# Editing an antibody Fv against a Saprospira thioredoxin domain-containing protein

The surface covered by the binder lay toward the C-terminal end of the target sequence, taken from a Saprospira thioredoxin domain-containing protein. It combined helix, strand and loop residues.

Target sequence: MDKFLYFTQPQCGVCHALLPKLSEFVAEHYPKMELEVIDCMTEPERAAQHNAFSVPLLLVFFEGKEFYRFFGAFSLGELAAQMQRPYQLRFED

Starting Fv: VH: QVQLVQSGAEVKKPGSSVKVSCKASGYTFTDDEVNWVRQAPGQGLEWMGWIVPGSGNKYYNPKFKGRVTITADKSTSTAYMELSSLRSEDTAVYYCARGIFRPEKRYWGQGTTVTVSS VL: DIVMTQSPDSLAVSLGERATINCRSSQSLSPHYSIPRLEWYQQKPGQPPKLLIYKASNRFSGVPDRFSGSGSGTDFTLTISSLQAEDVAVYYCFHITVLRNTFGGGTKVEIK

Numbering runs sequentially along each chain shown, not by an antibody scheme. The target's helical residues at the site were A81, Q82, Q84, R85, P86, Q88, L89 and R90. Strands supplied F62, K65, F67 and Y68, and loops supplied E63, E92 and D93. Every structure and outcome here reflects how a prediction model saw the interface, and none was measured at the bench.

Trial 1. Light-chain N101W came out behind the starting design in the prediction. It replaced a small amide in CDR-L3 with a bulky ring, but neither design could be placed reliably on the target, so no contact explained the loss.

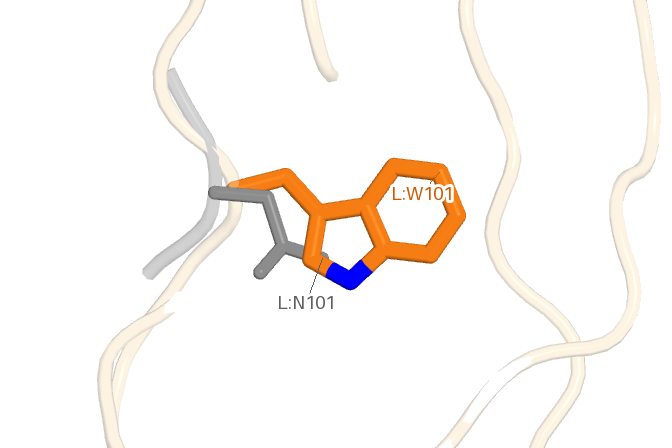
Light-chain N101W, with the old binder laid onto the new pose and no target residue near enough to draw; close-ups show old side chains in gray, new ones in orange and target residues in blue. Here and below, any dashes link polar atoms that lie close in one sampled model; the text counts only contacts that most of the models share.

Trial 2. Light-chain N101V weakened the modelled interaction. The pose remained uncertain. With both a large and a small hydrophobic replacement falling behind, this position may have preferred its polar amide.

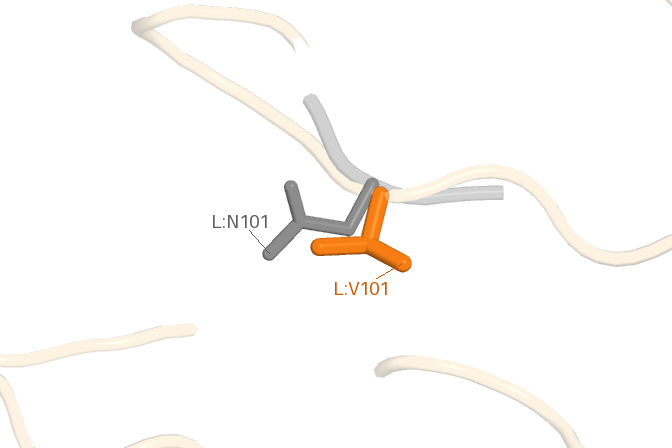
Light-chain N101V, with the old binder overlaid on the new pose and no target residue in range.

Trial 3. Heavy-chain F101I with light-chain T97I fell behind in the prediction. Isoleucine replaced an aromatic ring in CDR-H3 and a hydroxyl-bearing side chain in CDR-L3. No dependable pose emerged, and this trial could not separate the two effects.

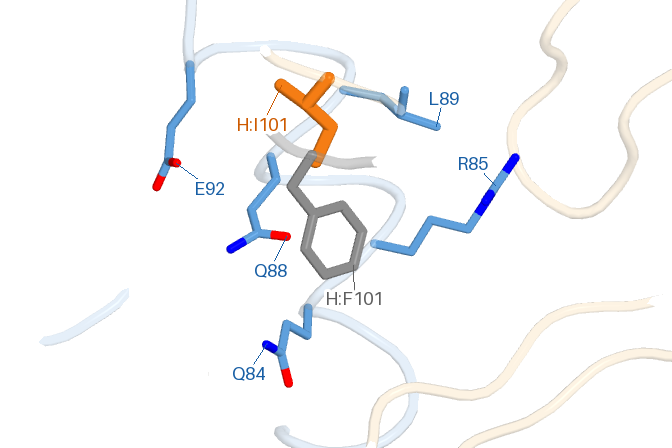
Heavy-chain F101I beside target Q84, R85, Q88, L89 and E92.

Trial 4. With heavy-chain F101E and light-chain R37D and V98I, the modelled interaction got weaker. The edits added two acids, removed a positive charge and slightly enlarged a hydrophobic side chain. Extra negative charge might have been unwelcome near target E92 and D93, but the placement was too doubtful to confirm that.

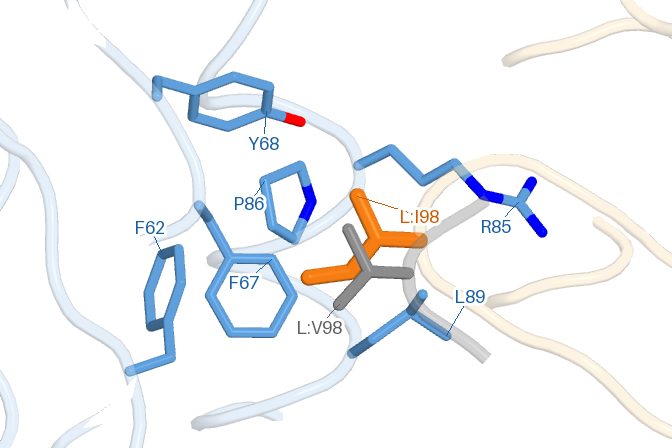
Light-chain V98I with target F62, F67, Y68, R85, P86 and L89.

Trial 5. Heavy-chain N57H with light-chain Y33H and I96L came out behind in the prediction. Histidines entered CDR-H2 and CDR-L1, and a CDR-L3 side chain changed its branching. There were no trustworthy contacts to show which mattered.

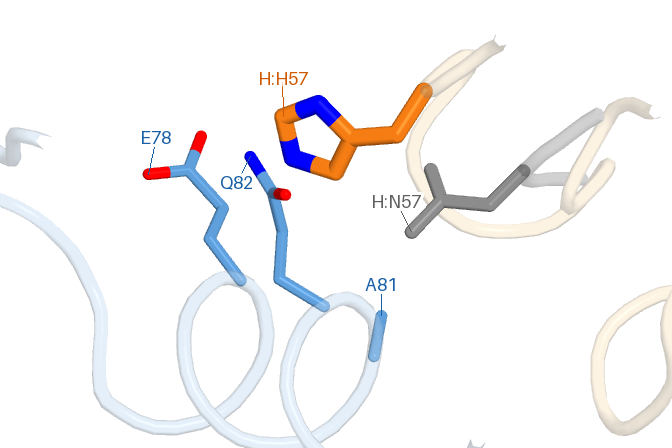
Heavy-chain N57H near target E78, A81 and Q82.

Trial 6. Heavy-chain S55M with light-chain V98E left the prediction about level. Contacts could be read for this variant: the CDR-H2 methionine lay against target A80, and the CDR-L3 glutamate against target P86 and L89. They brought no clear advantage, and neither edit was kept.

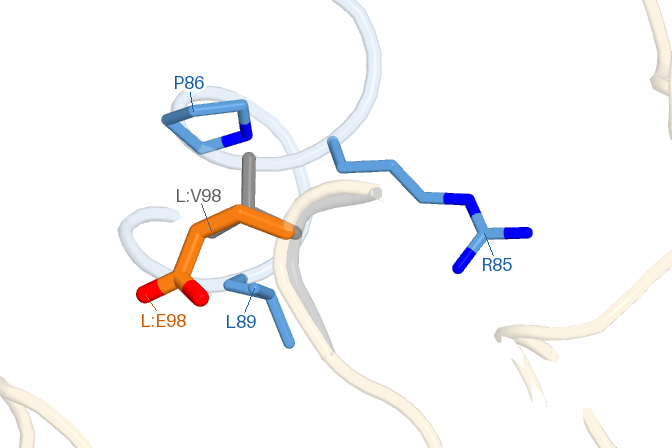
Light-chain V98E with target R85, P86 and L89, the old binder overlaid on the new pose.

Trial 7. Light-chain V98M made little difference to the modelled interaction. A longer, more flexible hydrophobic side chain left the pose as unsettled as valine had.

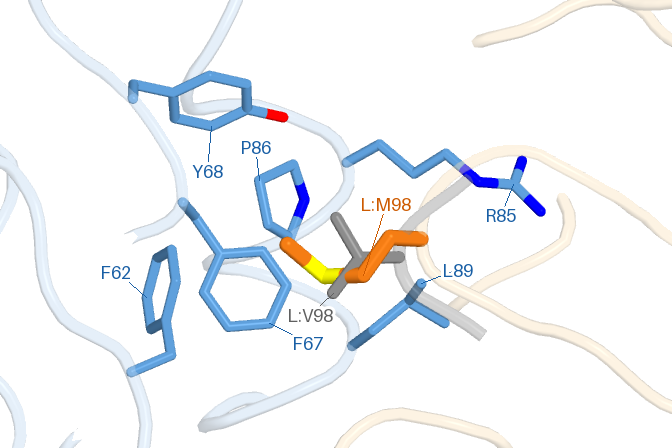
Light-chain V98M among target F62, F67, Y68, R85, P86 and L89.

Trial 8. The prediction held steady with light-chain T97S. Serine kept the hydroxyl and dropped a methyl group, and the binder still lacked a reliable placement.

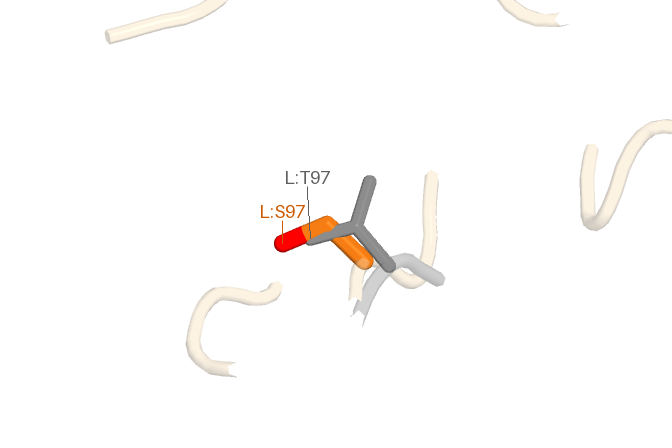
Light-chain T97S, with no target residue close enough to draw.

Trial 9. Heavy-chain F101I alone finished about even in the prediction, again without a dependable pose. This suggested that the loss in trial 3 had come from light-chain T97I or from the pairing. The starting design remained the best design so far.

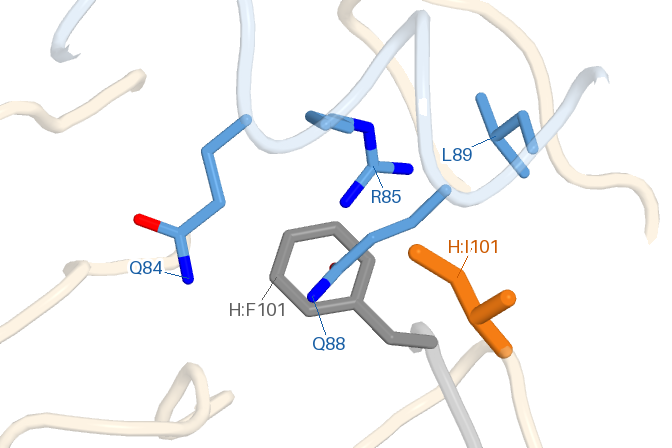
Heavy-chain F101I with target Q84, R85, Q88 and L89.

Trial 10. Light-chain Y33F with light-chain L99Y came out ahead in the prediction. Where the pose had been uncertain, light-chain F33 in CDR-L1 now nestled against target F62, E63, F67, P86, L89 and R90. This largely hydrophobic patch between strand and helix plausibly suited a ring with no hydroxyl to bury. Light-chain Y99 in CDR-L3 only grazed target Y68 and R85. Neither edit was tested alone, and both were carried forward.

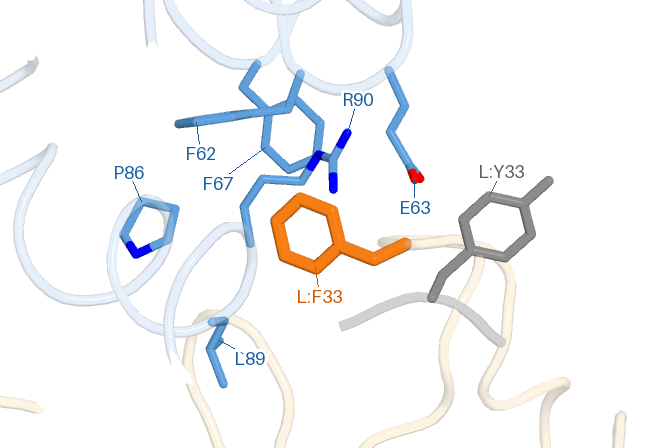
Light-chain Y33F with target F62, E63, F67, P86, L89 and R90, the old binder overlaid on the new pose.

Trial 11. Heavy-chain S55N and I100P with light-chain H32Y strengthened the modelled interaction. Heavy-chain position 55 went from resting on target A81 to skimming A81 and Q84. Heavy-chain position 100 stayed at the fringe of target R85, and light-chain position 32 at the fringe of target E63, K65 and F67, so the edited residues' own contacts explained little. Elsewhere, heavy-chain P103 gained packing with target D93. Light-chain V98 traded a backbone hydrogen bond to target R85 for packing with L89, and light-chain F33 lost contact with target E63. The loops may have settled differently, and all three edits were kept.

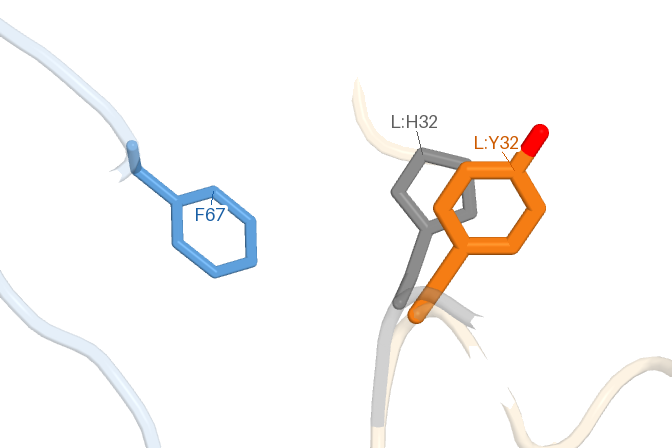
Light-chain H32Y beside target F67.

Trial 12. Heavy-chain F101L put the prediction behind the best design so far. Like phenylalanine, leucine lay against target R85, Q88 and L89. However, the backbone hydrogen bond between heavy-chain R102 and target D93 disappeared, as did the packing of light-chain Y54 against D93. Light-chain V98 shifted from target L89 to F67, and new heavy-chain contacts with target A81 and Q84 evidently did not compensate. The ring may have helped position CDR-H3 against the target's tail in this pose, although isoleucine had been tolerated in the unsettled starting design.

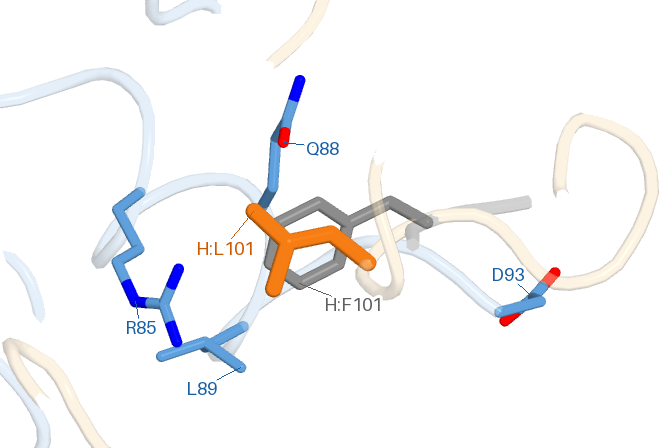
Heavy-chain F101L with target R85, Q88, L89 and D93.

Trial 13. The modelled interaction got stronger with light-chain T97G, which was kept. The backbone hydrogen bond to target R85 survived removal of the side chain. Nearby, light-chain Y99 gained a hydrogen bond to target Y68, and light-chain V98 moved from target P86 to F67. Glycine perhaps let CDR-L3 bend to place these neighbours. That reading fitted the earlier neutral serine and the unfavorable pair containing isoleucine.

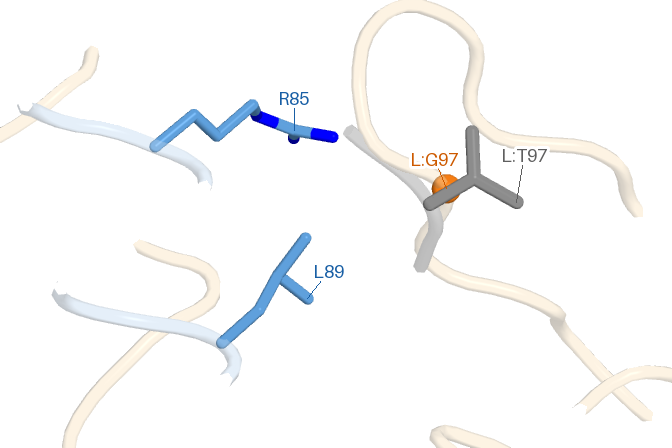
Light-chain T97G near target R85 and L89.

Trial 14. Heavy-chain V52I with heavy-chain F101L came out far behind in the prediction. Position 52 in CDR-H2 still met target Q84, while position 101 kept target Q88 and L89 but lost R85. Heavy-chain R102 again lost its backbone bond to target D93, heavy-chain P103 slid from D93 to E92, and light-chain F33 lost target F62. A salt bridge from light-chain R37 to target E92 and a backbone bond from light-chain V98 to target R85 did not offset this. The larger loss could not be assigned to V52I alone, since it was never isolated and the background had changed since trial 12.

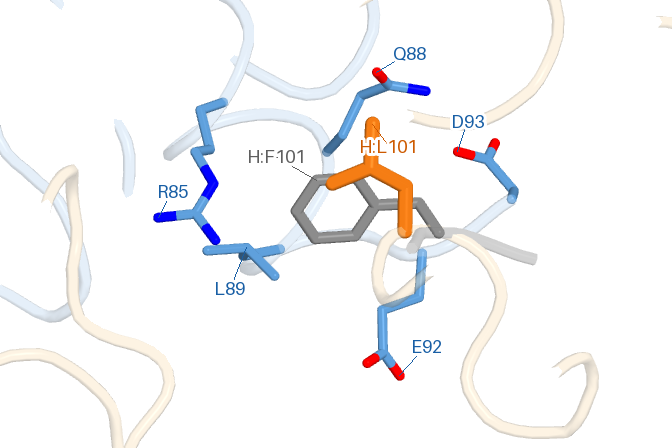
Heavy-chain F101L with target R85, Q88, L89, E92 and D93.

Trial 15. Light-chain P31K moved the prediction ahead and was carried forward. Proline in CDR-L1 had only brushed target K65, whereas the new residue hydrogen-bonded to it through its backbone. Light-chain V98 lost contact with target F67. The benefit may have come more from releasing proline's backbone constraint than from adding a charge.

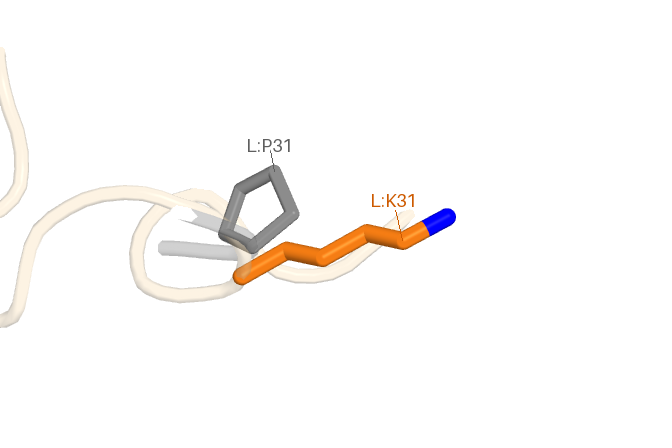
Light-chain P31K, with no target residue within drawing distance.

Trial 16. With light-chain F33V, the modelled interaction became far weaker. Phenylalanine had spanned target F62, F67, P86, L89 and R90, but with valine the binder could no longer be placed reliably. Valine was probably too short to fill the patch, and the edit was dropped.

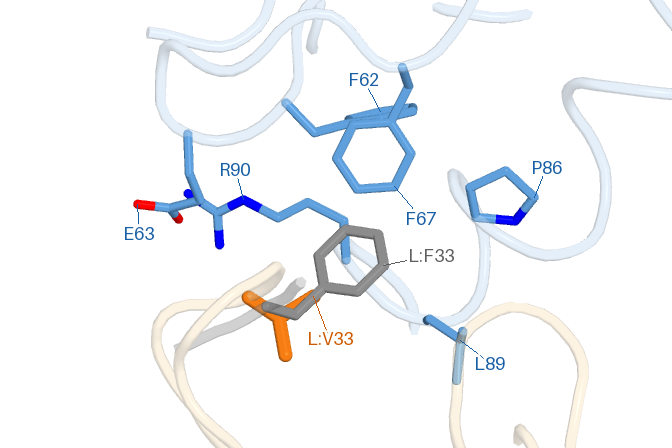
Light-chain F33V with target F62, E63, F67, P86, L89 and R90.

The best design overall came from trial 15. It carried heavy-chain S55N and I100P and light-chain P31K, H32Y, Y33F, T97G and L99Y. It came out far ahead of the start in the prediction, with moderate confidence in its interface.

Final Fv: VH: QVQLVQSGAEVKKPGSSVKVSCKASGYTFTDDEVNWVRQAPGQGLEWMGWIVPGNGNKYYNPKFKGRVTITADKSTSTAYMELSSLRSEDTAVYYCARGPFRPEKRYWGQGTTVTVSS VL: DIVMTQSPDSLAVSLGERATINCRSSQSLSKYFSIPRLEWYQQKPGQPPKLLIYKASNRFSGVPDRFSGSGSGTDFTLTISSLQAEDVAVYYCFHIGVYRNTFGGGTKVEIK

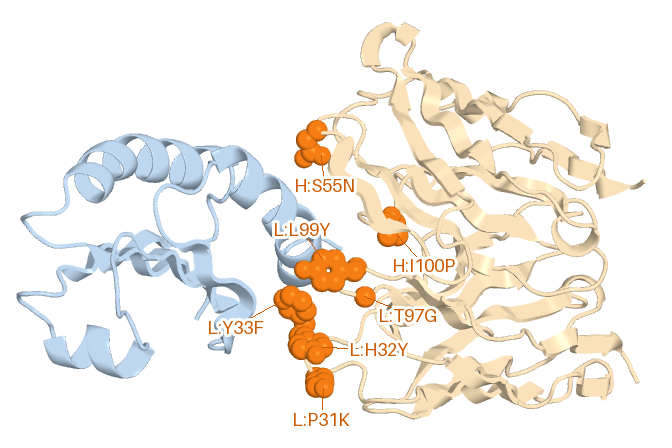
The whole final complex, with the target in pale blue, the binder in pale orange and side chains that differ from the start as orange spheres.

Against this target, the predictions favored phenylalanine at light-chain 33, covering the hydrophobic patch around target F62, F67, P86 and L89. Light-chain Y32, I96 and V98 added packing around it, and aromatic heavy-chain F101 lay along the helix.

Polar partners surrounded this core. Target R85 formed a salt bridge with heavy-chain E33, rested against heavy-chain W50, and hydrogen-bonded to light-chain N101 and the G97 backbone. The target's acidic tail met basic residues: heavy-chain R102 paired with E92, light-chain K55 paired with D93, and light-chain R37 bonded to the nearby target backbone. Light-chain Y99 hydrogen-bonded to target Y68 and Q82. Most of these roles were read from the model and not tested singly.

The predictions also favored glycine at light-chain 97 and lysine over proline at light-chain 31, possibly for backbone freedom. They disfavored shrinking light-chain F33 to valine, replacing heavy-chain F101 with leucine, and putting hydrophobic tryptophan or valine in place of light-chain N101.